Student: The target is pantoate--beta-alanine ligase from an unclassified Acidobacteriota bacterium: MVCPPVREADGLALSSRNVYLNAEERKAAIVLYRALEATRSELAAGVRDALQLQAVLQRTLGAERRARVDYAEVVDAESFEPVMRVSKPCYVLLAVFIGKTRLIDNLYIEPQSPGSEDLVFHF

The starting nanobody is: QVQLVESGGGLVQAGGSLRLSCAASGFTSSDYDTAWYRQAPGKEREWVAAINSNGDLIRYADSVKGRFTISRDNAKNTVYLQMNSLKPEDTAVYYCNVDKDVNRYSMKDYWGQGTQVTVSA

Predicted structure:
Amino acid sequence: MVCPPVREADGLALSSRNVYLNAEERKAAIVLYRALEATRSELAAGVRDALQLQAVLQRTLGAERRARVDYAEVVDAESFEPVMRVSKPCYVLLAVFIGKTRLIDNLYIEPQSPGSEDLVFHF
Amino acid sequence: QVQLVESGGGLVQAGGSLRLSCAASGFTSSDYDTAWYRQAPGKEREWVAAINSNGDLIRYADSVKGRFTISRDNAKNTVYLQMNSLKPEDTAVYYCNVDKDVNRYSMKDYWGQGTQVTVSA
């Protein structure tokens, strides 16, 4: 089970690894949260295709020159296997190097009720 | 089963020096990051210094810059904190923290039991 992170005011997930970020890297690290927010926005607009969501993740993360993606995945919440379409509970999972520091983040997504088109997002 | 054991604490007069050690066991490799934290009575734990696995990234809290030096010896799986020019406000229990990936999706913090540093006026 992956727990929602505790977050700093600007969305950066709280982590012992944050101490390694210099001032410029600390600003750059917000890109992980921005990628999760961009994915939420696509889902709220009705996108359910995982390839399209992965493209949003990669585009958002790639806009930050200090970021190097280790993984950016949309997976089933029980099996952690890649999904083709968001329809059951799932995670967006990120691992990104900011400089030499590997940061992780996640977004938990579930239908408001079984079978619902409406989603609940847990940052 | 990871184990972290701090040592080297003690009582010292202001202006003195101490060297703390954090010995790590139970790791199959030295690809983990290590940090020192401290906690004075009645205060929140605060970060002091950090060093990454290969030693090429080192960070210090402003309150200790220029007085403390963190280093590591990967052959011994040990991280050191050289504390010079000690002040009474450095009095605290000092904790070693190791941050290690447990799989590709998650990481875990490991903590030692702490070592007391007391700096008398």

How does it sit?

Tutor: Every structure here, like every gain or loss, is computed rather than measured. Numbering runs sequentially along each chain. The binder's D33, W47 and CDR2 gather around target V19, Y20 and K100. In CDR3, D99 and D101 pair with target arginines, while R104 and Y105 reach the target strands carrying Y71, E73 and L93. The best design so far is the parent sequence for each trial.

Student: The first trial changes N to F at position 97 and D to S at position 109. Does it bind more tightly?

Tutor: No, less tightly, by prediction. The new ring rests against target S16, but position 109 loses its hydrogen bond to that serine, and binder D99 loses its salt bridge to target R17. Neither edit stays.

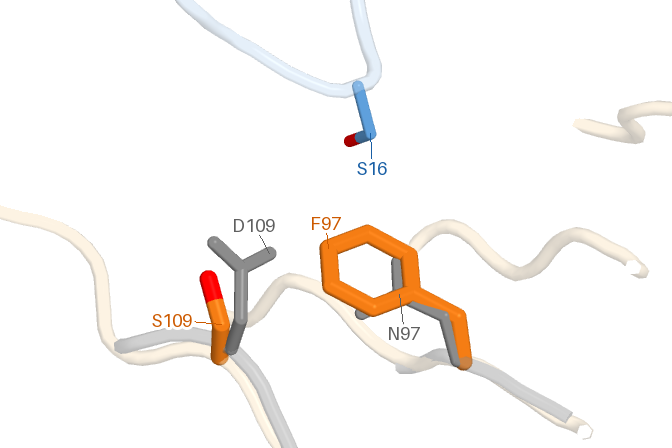
N to F at position 97 and D to S at position 109 near target S16, with the old binder overlaid on the new pose, old side chains gray, new ones orange and target residues blue. These views use one predicted model apiece and draw its polar contacts as dashes; the text follows the consensus of the predictions, so the two can differ.

Student: Should D to F at position 33 and Y to N at position 105 go into affinity maturation?

Tutor: No, together they are predicted to undermine binding. F33 touches target Y20 as aspartate did. The smaller N105 keeps target L93 but gives up Y71, F80 and the hydrogen bond to E73, a plausible source of the loss.

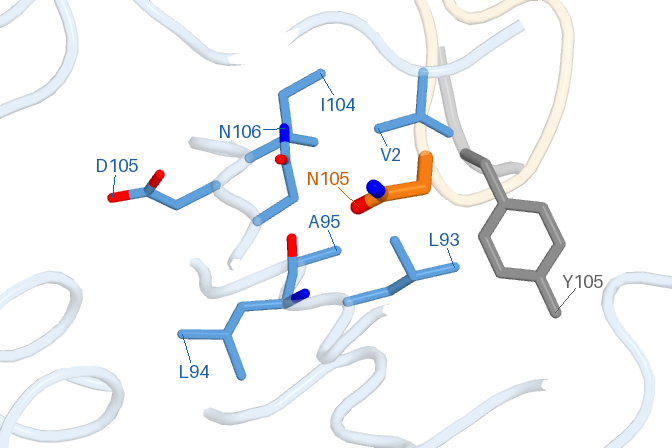
Y to N at position 105, with target V2, L93, I104 and N106.

Student: Do D to E at position 101 and M to I at position 107 weaken or strengthen association?

Tutor: They weaken it in the model. E101 keeps the salt bridges to target R17 and R102, and I107 adds contact with target I104. However, binder R104 loses its backbone hydrogen bond to target R102, so even conservative edits may unsettle their neighbors.

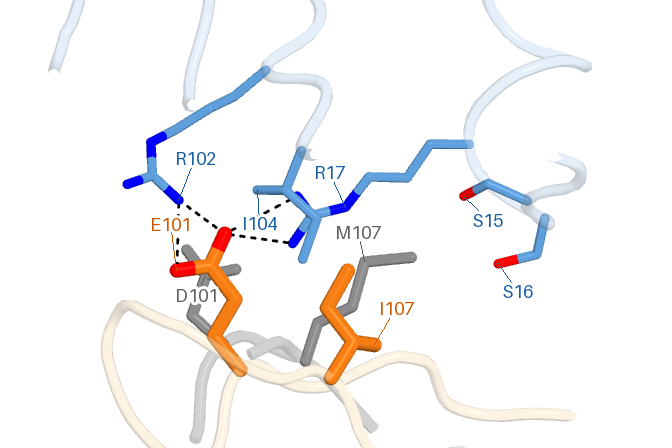
D to E at position 101 and M to I at position 107, with target R17, R102 and I104.

Student: Does D to Y at position 33 give tighter binding than the parent sequence?

Tutor: Yes, predicted binding is tighter, and the edit is carried forward. Aspartate touched only target Y20. Tyrosine also lies against target R17 and hydrogen-bonds to the backbone of R102, suggesting that a ring with a polar tip suits this spot.

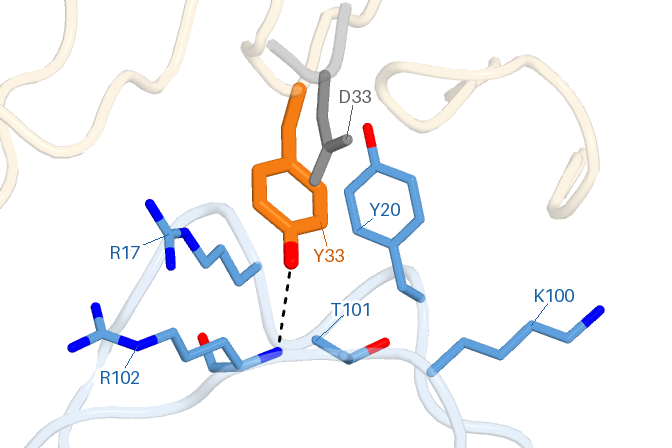
D to Y at position 33, with target R17, Y20 and R102.

Student: Are Y to T at position 33 and S to F at position 106 worth including?

Tutor: No, they are expected to undermine binding severely. Threonine probably cannot span tyrosine's contacts, and phenylalanine adds bulk where serine only grazed target I104. The variant cannot be placed reliably, so both explanations are conjecture.

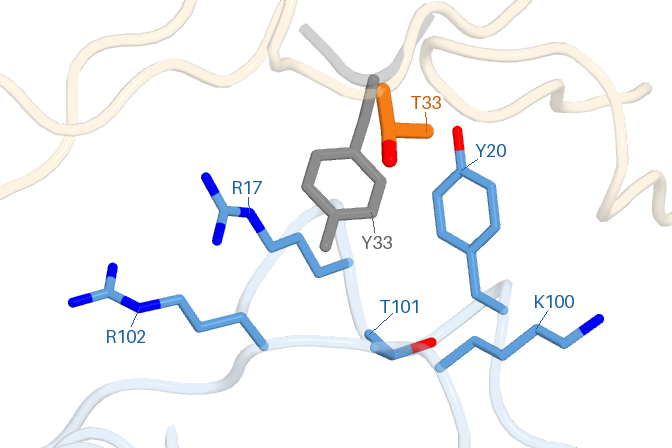
Y to T at position 33, overlaid on the earlier pose, with target R17, Y20 and R102.

Student: What does L to W at position 57 do to the association?

Tutor: It weakens the modelled association. The larger CDR2 side chain touches target K100 as well as Y20, but binder T34 and I51 lose their backbone hydrogen bonds to Y20. The bulk may shift how the binder sits.

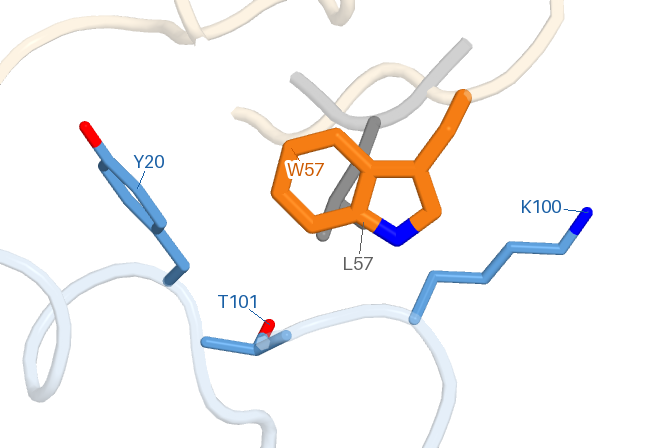
L to W at position 57, with target Y20, K100 and T101.

Student: With A to V at position 50 and M to Q at position 107, is binding tighter?

Tutor: Yes, by prediction, and both join the parent sequence. V50 still meets target Y20, and Q107 still meets target R17 and I104. Binder Y33 gains target T101 and a hydrogen bond to the K100 backbone, while target Y20 trades contacts with binder T34, I51 and L57 for W47. Neither edit can be credited alone.

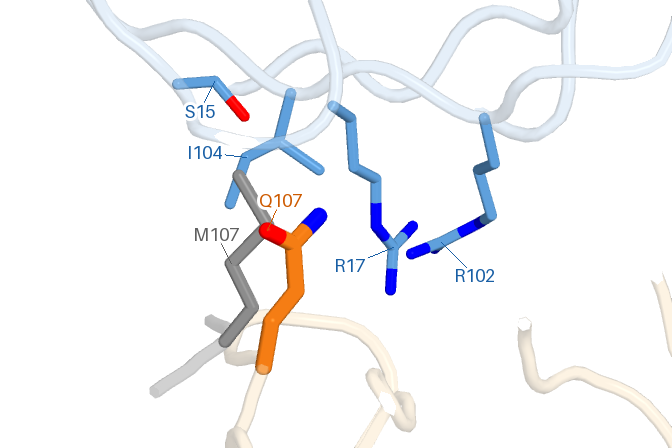
M to Q at position 107, with target R17, R102 and I104.

Student: Should R to Y at position 59 and D to T at position 101 go forward?

Tutor: No, computed binding falls sharply. Y59 touches target Y20 but replaces the salt bridge to target E25 with a hydrogen bond. T101 hydrogen-bonds to target R17, where aspartate paired with both R17 and R102. Losing complementary charges is the likely cost.

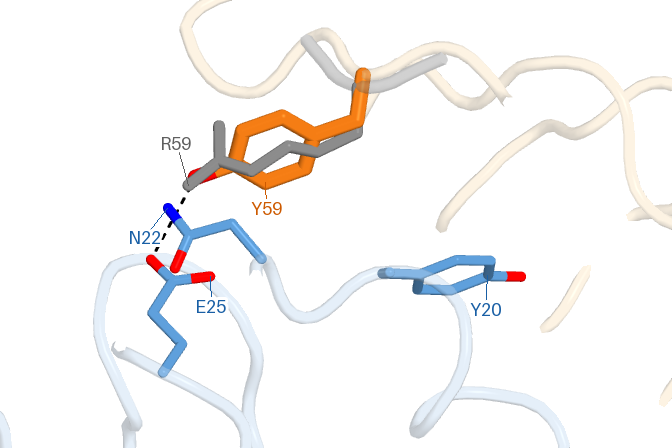
R to Y at position 59, with target Y20, N22 and E25.

Student: Does Y to D at position 33 strengthen or weaken association?

Tutor: It weakens it greatly in the prediction. Aspartate hydrogen-bonds to target Y20, but the position loses target R17, T101 and the backbones of K100 and R102. This lone reversal isolates tyrosine's value.

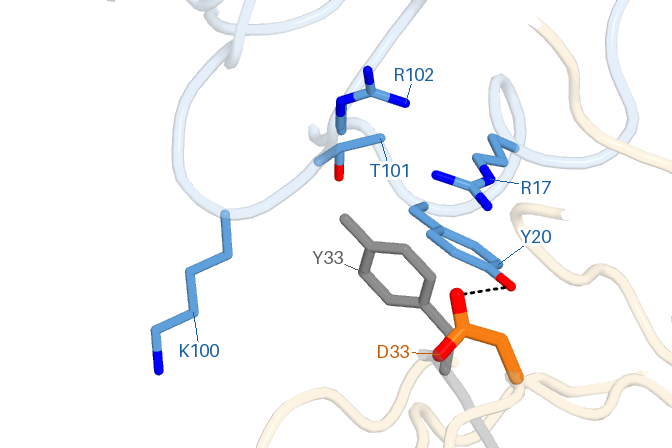
Y to D at position 33, with target R17, Y20, K100, T101 and R102.

Student: Do D to N at position 56 and Y to P at position 105 tighten binding?

Tutor: No, expected binding is far looser, and no dependable pose emerges. Asparagine removes the charge that paired with target K100, while proline removes a well-packed ring and constrains the CDR3 backbone. Either could be responsible.

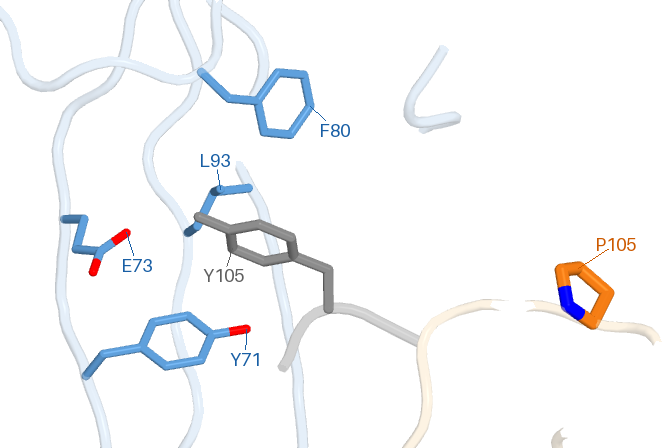
Y to P at position 105, overlaid on the earlier pose, with target Y71, E73, F80 and L93.

Student: Do D to W at position 101 and Y to F at position 105 belong in affinity maturation?

Tutor: No, they seem to undermine binding in the model. W101 lies against target R17 and I104 but cannot form salt bridges. F105 gains target V2, Y91 and N106 while losing Y71 and the E73 hydrogen bond. The new packing apparently fails to compensate.

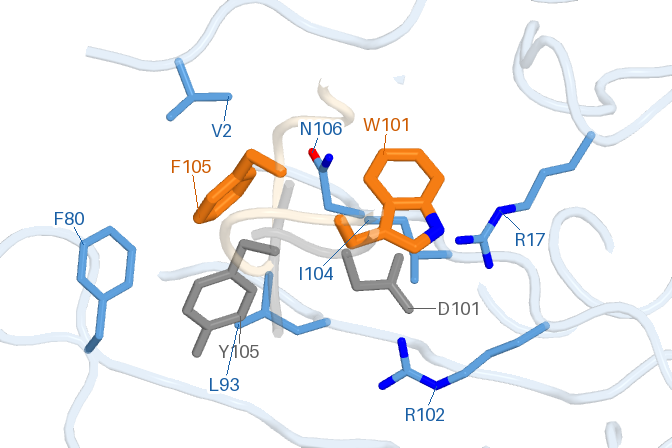
D to W at position 101 and Y to F at position 105, with the old binder overlaid on the new pose, near target R17, F80, L93 and R102.

Student: Which way do D to N at position 31 and D to S at position 99 move the association?

Tutor: They are predicted to strengthen it, and both are kept. Position 31, previously without a lasting contact, now brushes target R17, F97 and R102. S99 replaces a salt bridge to target R17 with a hydrogen bond and loses its bond to target Y20. Binder R59 and Q107 gain hydrogen bonds to the target backbone, so the benefit may be indirect.

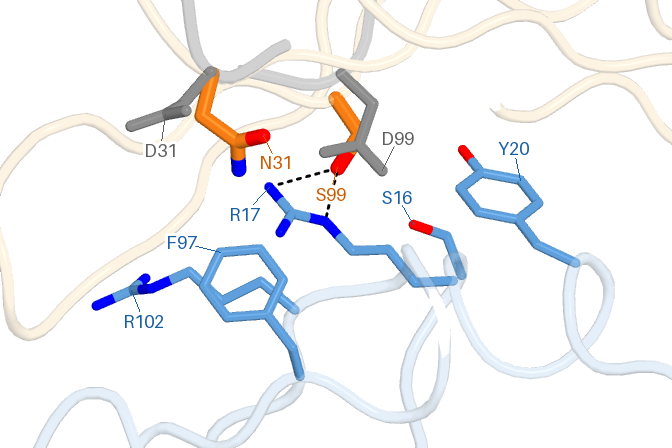
D to N at position 31 and D to S at position 99, with target R17, Y20, F97 and R102.

Student: Is binding tighter with S to E at position 99 and Y to F at position 105?

Tutor: No, it is computed to be looser. E99 restores a salt bridge to target R17, but F105, lacking a hydroxyl, again loses target E73 and Y71. That hints at a role for the hydroxyl, though this edit never appears alone.

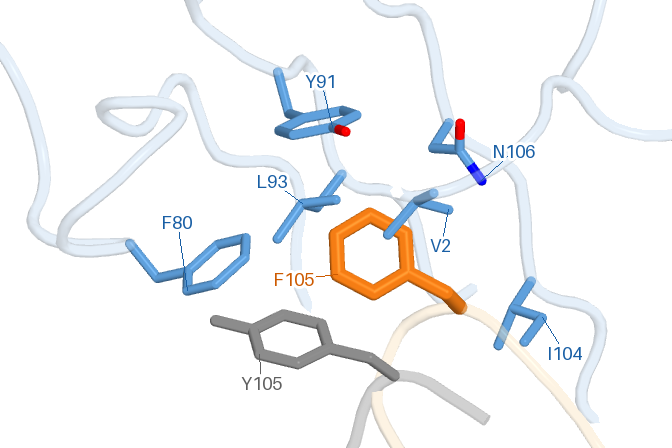
Y to F at position 105, with the old binder overlaid on the new pose, near target V2, F80, Y91 and L93.

Student: Should L to D at position 57 be included?

Tutor: No, it is predicted to undermine binding badly. The residue leaves target K100 for Y20, and binder Y33 loses target T101 and its bond to the R102 backbone. Leucine's nonpolar contact may help position the surrounding loops.

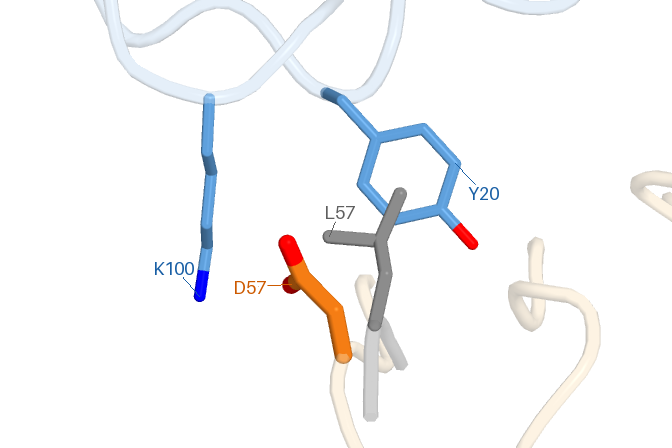
L to D at position 57, with the old binder overlaid on the new pose, near target Y20 and K100.

Student: Do Y to Q at position 33 and R to M at position 104 weaken or strengthen association?

Tutor: They greatly weaken the predicted association. Q33 reaches target R17 and Y20 but lacks tyrosine's bonds to the target backbone. Uncharged M104 keeps target Y71 but loses the salt bridge to E73, which also loses its hydrogen bond from binder Y105.

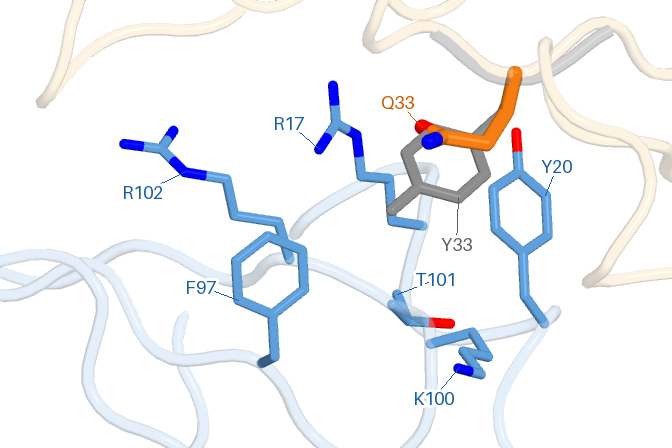
Y to Q at position 33, with target R17, Y20, K100 and R102.

Student: Which design comes out best?

Tutor: The one carrying N31, Y33, V50, S99 and Q107. It has a confidently modelled interface and is predicted to bind far better than the start: QVQLVESGGGLVQAGGSLRLSCAASGFTSSNYYTAWYRQAPGKEREWVAVINSNGDLIRYADSVKGRFTISRDNAKNTVYLQMNSLKPEDTAVYYCNVSKDVNRYSQKDYWGQGTQVTVSA

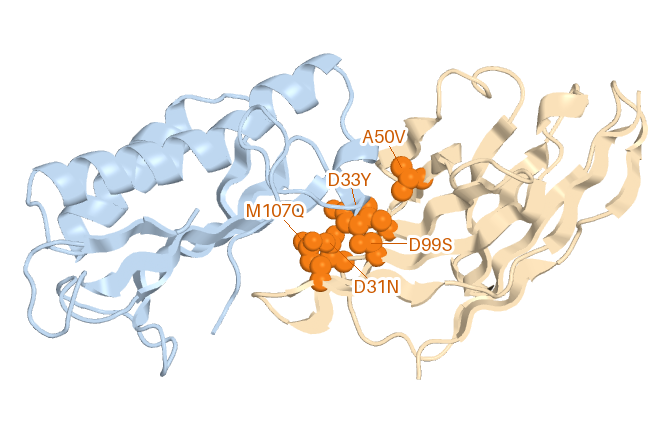
The final complex, with the target pale blue, the binder pale orange and side chains that differ from the start as orange spheres.

Student: What does this target want from a binder?

Tutor: The predictions most clearly favor tyrosine at binder position 33, spanning target R17, Y20 and the nearby backbone, and leucine over tryptophan or aspartate at 57.

Paired edits suggest keeping complementary charges: binder R59 for target E25, binder D101 for target R17 and R102, and binder R104 for target E73. They also favor tyrosine at 105, which combines packing with a hydrogen bond. Valine at 50 with glutamine at 107, and asparagine at 31 with serine at 99, are supported only as pairs.

The predictions argue against shrinking either tyrosine or trading those charge pairs for extra packing, though position 99 suggests that not every salt bridge needs keeping.